Researcher: The site on the tellurium resistance protein TerD mixes acidic side chains with aromatic and aliphatic ones, so a binder has to cover nonpolar surface without stranding charges away from water.

The target sequence is: MGITLSKGQKVDLTKGNPGLKNILVGLGWDTNKYDGGFDFDLDTAAFLTGASGSVTNDGDFVFYNNLKHTSGAVEHLGDNRTGEGDGDDEQIVVDLSKIPGEISKISFTVTIHDATERRQNFGQVSNSYIRIVDKDTNEELIKYELGEDFSIETAIVVAEIYKHNGEWKFNALGSGFEGGLAALCGNFGINL

The starting binder, a small helical protein of 64 residues, is: QENLTKYERHYYEKLGNRSPEQILLDKKLSILEEMEKTASKKEKKEIKAAMNRILILLAVMDDQ

What kind of evidence do we have?

Modeller: All structures and outcomes are computed rather than measured, with each change in binding reflecting how a structure prediction model rates that variant's interface. Each swap is made on the incumbent, the best design so far, and compared with it.

Researcher: What does Ala59Val do in the binder's third helix?

Modeller: It is predicted to be deleterious. Alanine rests against target Phe63 and Tyr64, and valine also reaches Leu181. Elsewhere, hydrogen bonds disappear from binder Glu13 to target His113 and from binder Asp63 to the target's Leu181 backbone. The branched side chain may shift how the binder sits.

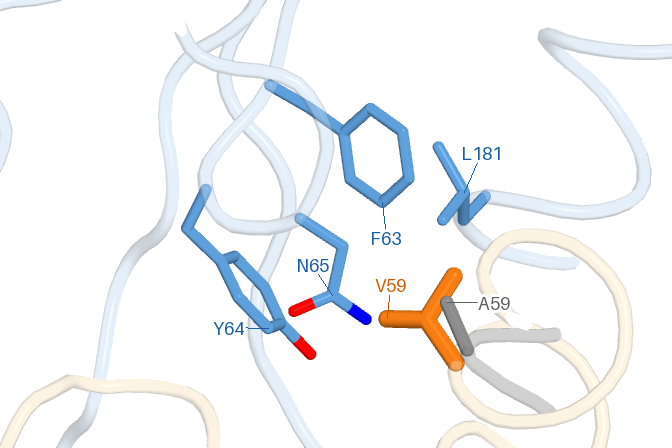
Ala59Val, with the old side chain in gray, the new one in orange, and target Phe63, Tyr64, Asn65 and Leu181 in blue. In every panel, a dashed line is a polar contact in that particular model; some don't hold up in repeat predictions, and the text doesn't count them.

Researcher: And His10Asp, in the first helix?

Modeller: The prediction is deleterious. Histidine hydrogen-bonds to target Asp41 and Tyr64 and lies against His113, whereas aspartate finds no lasting partner. Binder Arg9 also loses its salt bridge to target Asp41. A short, negative side chain probably suits this acidic neighbourhood poorly.

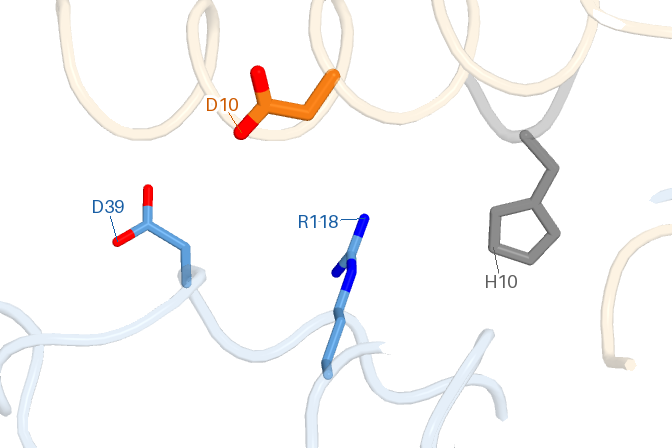
His10Asp, with the old binder overlaid on the new pose and target Asp39 and Arg118 shown.

Researcher: What about Arg53His, in the third helix?

Modeller: That swap is predicted to be neutral, so arginine stays. Its salt bridge to target Asp58 and hydrogen bond to the Asn191 backbone give way to a histidine that touches and hydrogen-bonds to Asp58. The salt bridge appears replaceable.

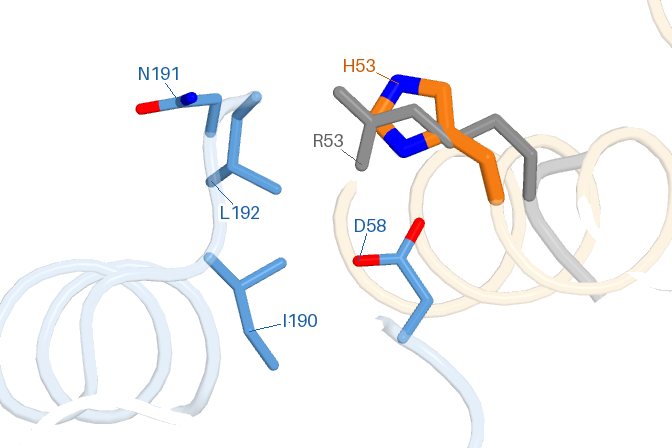
Arg53His beside target Asp58, Ile190, Asn191 and Leu192.

Researcher: How does Lys6Phe fare in the first helix?

Modeller: It comes out as deleterious in the prediction. Lysine forms salt bridges with target Asp43 and Glu90 and a hydrogen bond to the Leu42 backbone. Phenylalanine leans on target Tyr64 and Glu90 but offers neither a charge nor a hydrogen bond donor, which likely explains the cost.

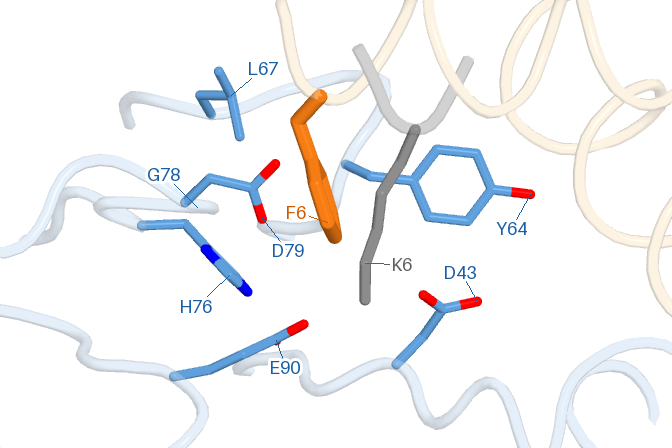
Lys6Phe among target residues including Asp43, Tyr64, Asp79 and Glu90.

Researcher: What happens with Val60Gly, in the third helix?

Modeller: The predicted effect is strongly deleterious. Valine nestles against target Leu181, Ala182 and Leu192, and with glycine the binder cannot be placed reliably. Losing that nonpolar cover is a plausible cause, as is glycine's tendency to loosen a helix.

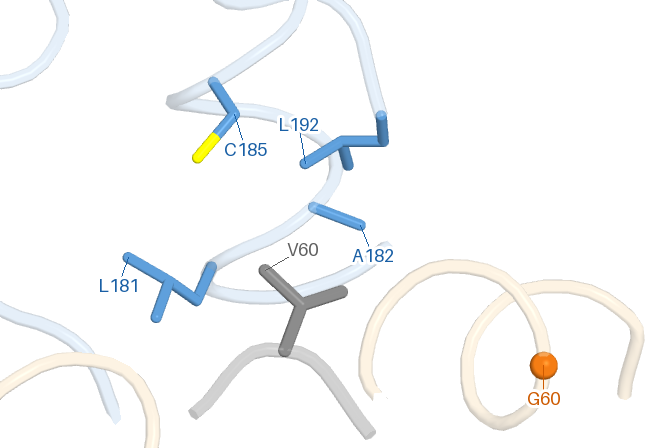
Val60Gly overlaid on the earlier design's pose, with target Leu181, Ala182, Cys185 and Leu192.

Researcher: And Asn52Asp, in the same helix?

Modeller: It is predicted to be beneficial, and this design becomes the incumbent. Asparagine only grazes target Asp58, Gly59 and Asn66, while aspartate settles against Asp58. Bringing acids together is no obvious advantage, so the local contact does not explain the gain. Binder Asp63 no longer sits close to the like charge of target Asp43, which might help.

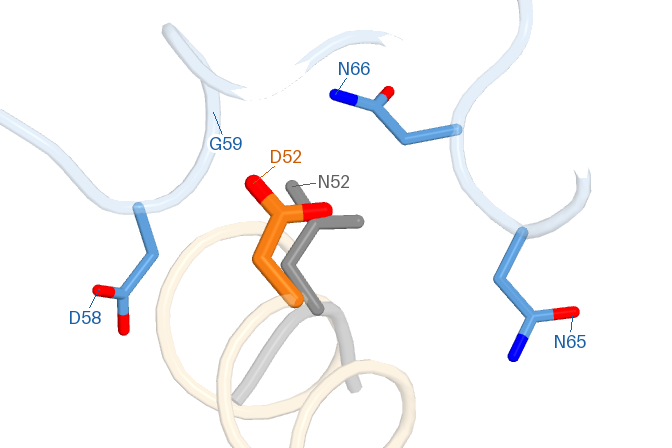
Asn52Asp near target Asp58, Gly59, Asn65 and Asn66.

Researcher: What does Gln64Pro do at the binder's C-terminus?

Modeller: The prediction is neutral, and glutamine is retained. It skims target Asp114, Thr116 and Glu117, whereas proline's backbone hydrogen-bonds to Thr116. Meanwhile, binder Asp63 trades target Leu181 for His113 and again nears Asp43, so gains and losses may cancel.

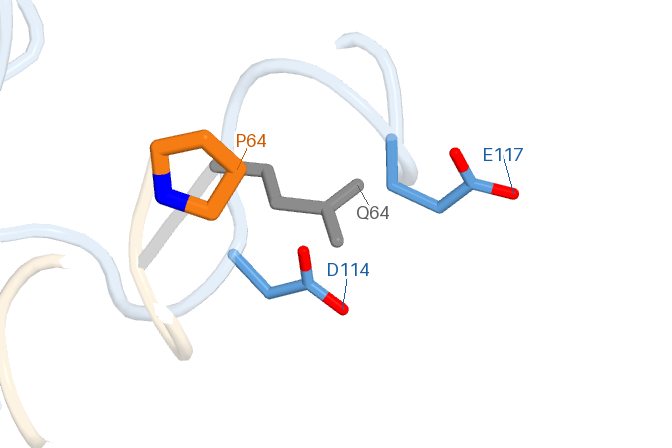
Gln64Pro with target Asp114 and Glu117.

Researcher: How about Leu57Met, in the third helix?

Modeller: This design is also predicted to be neutral, leaving the incumbent in place. Either side chain just brushes target Leu192. Binder Arg53 and Ile56 gain contact with that leucine, without evident benefit.

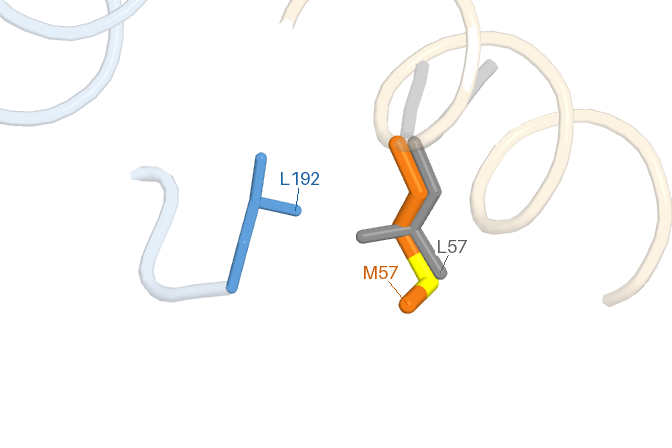
Leu57Met next to target Leu192.

Researcher: What comes of Lys14Arg, in the first helix?

Modeller: A beneficial effect is predicted, so Arg14 joins Asp52 in the incumbent. Lysine makes salt bridges with target Asp114 and Glu117, yet arginine holds no persistent contact with the target, and binder Tyr7 leaves target Asn65. The contacts do not account for this improvement.

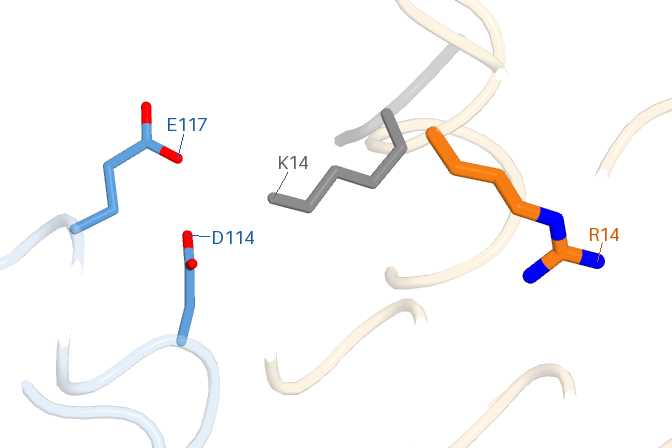
Lys14Arg with target Asp114 and Glu117.

Researcher: And Leu24Glu, in the second helix?

Modeller: It is predicted to be neutral and is not kept. Neither residue engages the target, which is probably why replacing a nonpolar group with a charge matters so little to the modelled interface.

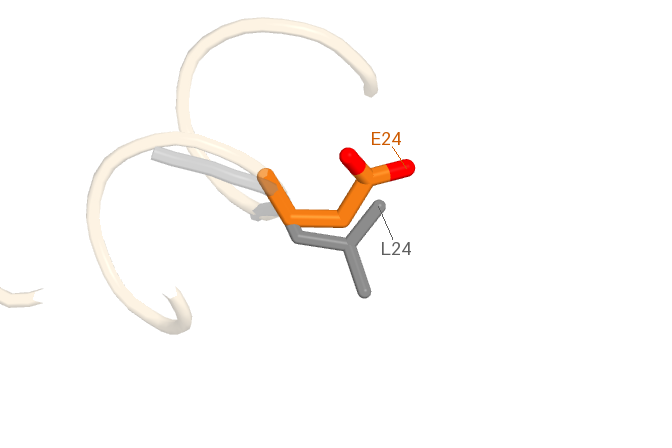
Leu24Glu, with no target residue near enough to draw.

Researcher: What about Glu13Asp, in the first helix?

Modeller: That is predicted to be deleterious. Glutamate hydrogen-bonds to target His113 and forms a salt bridge with Arg118, while aspartate scarcely reaches His113. The charge is unchanged, so the shorter reach is the likely problem. Binder Lys48 also loses its hydrogen bond to target Asn66.

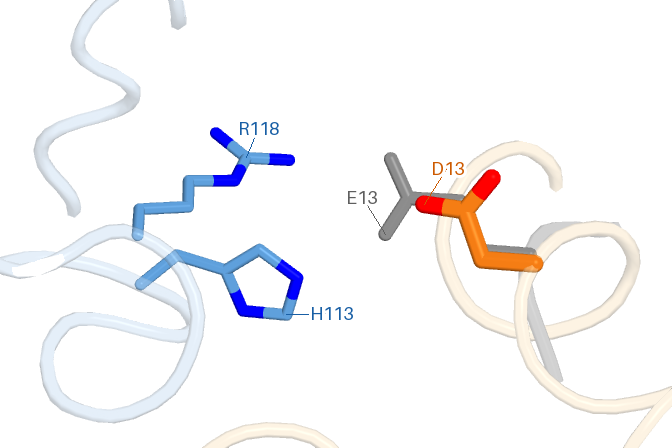
Glu13Asp with target His113 and Arg118.

Researcher: How does His10Arg fare?

Modeller: The swap is predicted to be beneficial and enters the incumbent. Histidine hydrogen-bonds to target Asp41 and Tyr64. Arginine forms salt bridges with Asp41 and Asp43, hydrogen-bonds to Tyr64 and His113, and preserves the packing against those rings. A long, positive hydrogen bond donor seems to suit this acidic patch, consistent with the predicted cost of aspartate here. The gain comes even though binder Glu13 loses its salt bridge to target Arg118, and binder Lys6 loses one to target Asp41.

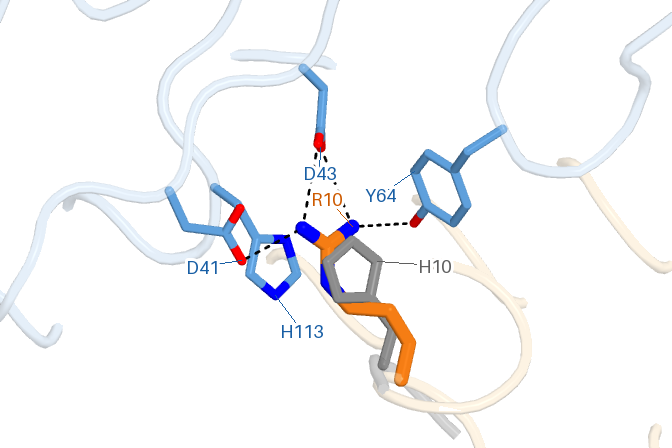
His10Arg among target Asp41, Asp43, Tyr64 and His113.

Researcher: What does Ala59Val do on this incumbent?

Modeller: Here it is predicted to be strongly deleterious. Alanine touches target Phe63, and valine adds Tyr64 and Leu181, while binder Tyr7 and Ile56 also gain contacts. Those additions do not explain the large penalty. Valine may crowd a close fit, and its branching near the backbone suits a helix less well than alanine does.

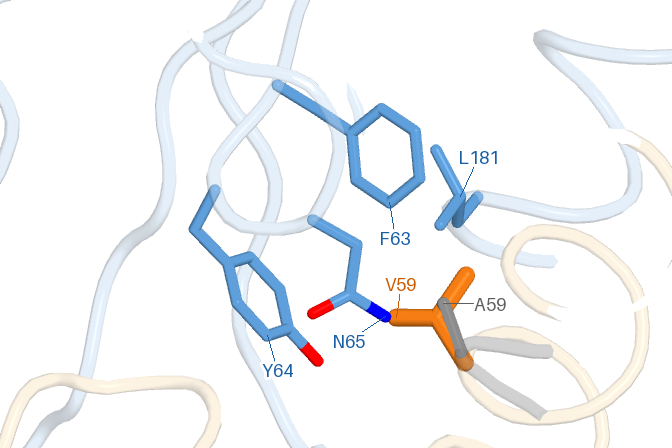
Ala59Val against target Phe63, Tyr64, Asn65 and Leu181.

Researcher: And Ala59Asn?

Modeller: Again the prediction is strongly deleterious. Where alanine sits against target Phe63, the asparagine design has no dependable bound arrangement to inspect. Both replacements are larger than alanine, which suggests limited room, and burying a polar amide could add to the cost.

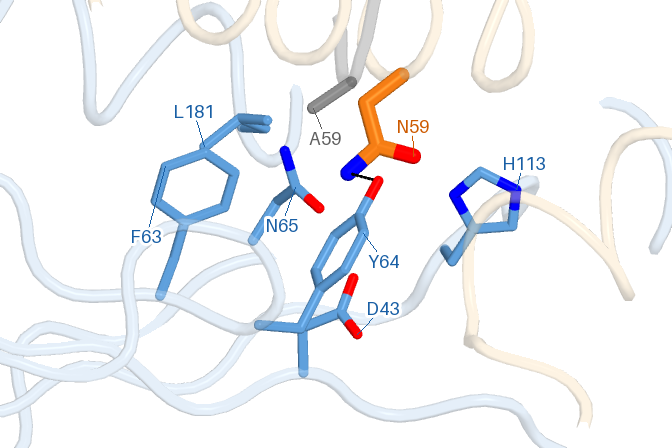
Ala59Asn with target residues including Phe63, Tyr64, His113 and Leu181.

Researcher: What happens with Arg53Pro?

Modeller: It is predicted to be neutral, so Arg53 remains. Proline gives up the salt bridge to target Asp58 and the hydrogen bond to the Asn191 backbone, and simply rests against Asp58. As with histidine, arginine's interactions look dispensable. Proline usually disrupts helices, though, and a neutral interface prediction does not establish that the fold is equally stable.

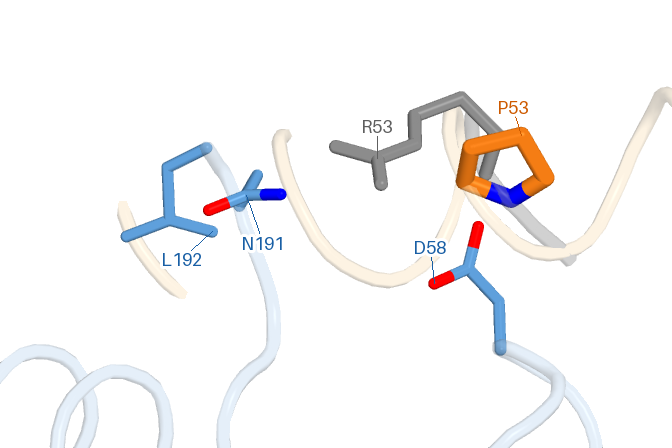
Arg53Pro near target Asp58, Asn191 and Leu192.

Researcher: How about Glu13Gln?

Modeller: The predicted effect is neutral, and glutamate stays. Both residues make only glancing contact with target His113. Glu13Asp removed working interactions, but with Arg10 present binder Glu13 has already lost them, so there is probably little left to disturb.

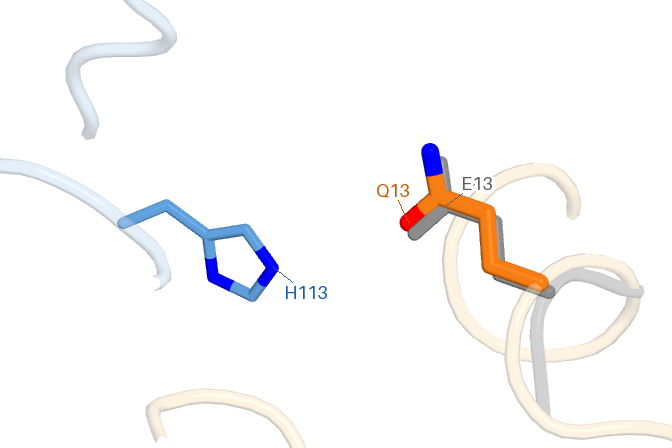
Glu13Gln beside target His113.

Researcher: And Thr5Arg, in the loop before the first helix?

Modeller: This one is predicted to be neutral and is not adopted. Threonine lightly touches target Asp79, and arginine does no more than brush Asp79 and Leu67. No salt bridge forms, so merely placing a positive charge near an acid seems insufficient.

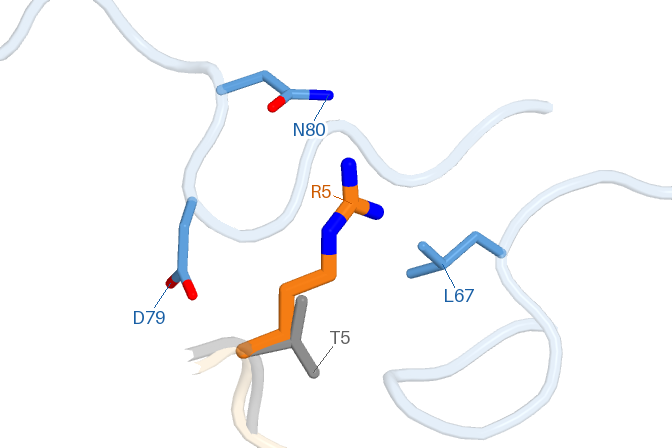
Thr5Arg with target Leu67, Asp79 and Asn80.

Researcher: Which design is best overall?

Modeller: The one carrying Asn52Asp, Lys14Arg and His10Arg. It is predicted to bind far better than the starting design, and its interface is modelled with confidence.

Its sequence is: QENLTKYERRYYERLGNRSPEQILLDKKLSILEEMEKTASKKEKKEIKAAMDRILILLAVMDDQ

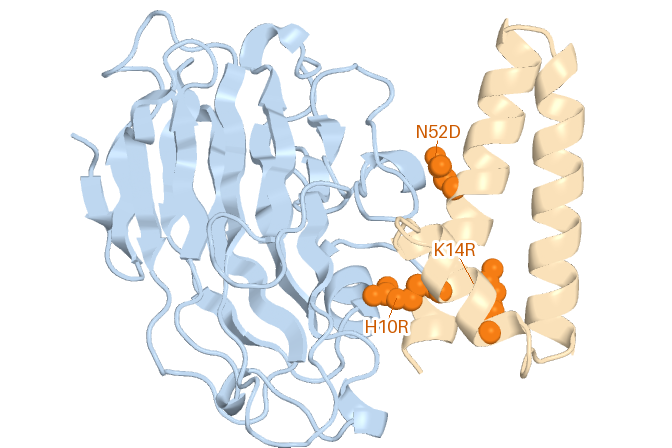
The whole final complex, with the target in pale blue, the binder in pale orange, and side chains that differ from the start as orange spheres.

Researcher: So what does this target want from a binder?

Modeller: The predictions favor long, positive side chains on the first helix where they can reach the target's acids: binder Lys6 for target Asp43 and Glu90, and binder Arg10 for target Asp41 and Asp43, alongside Tyr64 and His113.

On the third helix they favor a closely fitted nonpolar face, with a small Ala59 against target Phe63 and Val60 against target Leu181 and Leu192. Binder Leu55 and Ile56 extend that face, and binder Lys48 and Asp63 add hydrogen bonds, though no swap tests these positions. Binder Asp52 and Arg14 are favored for unclear reasons, while positions 5, 24, 53, 57 and 64 tolerate the swaps tried.

In the binder, the predictions argue against an acid at position 10, an aromatic ring in place of Lys6, glycine at 60, and shortening Glu13 while it reaches target His113 and Arg118. They also argue against enlarging Ala59, even when the bigger side chain touches more of the target.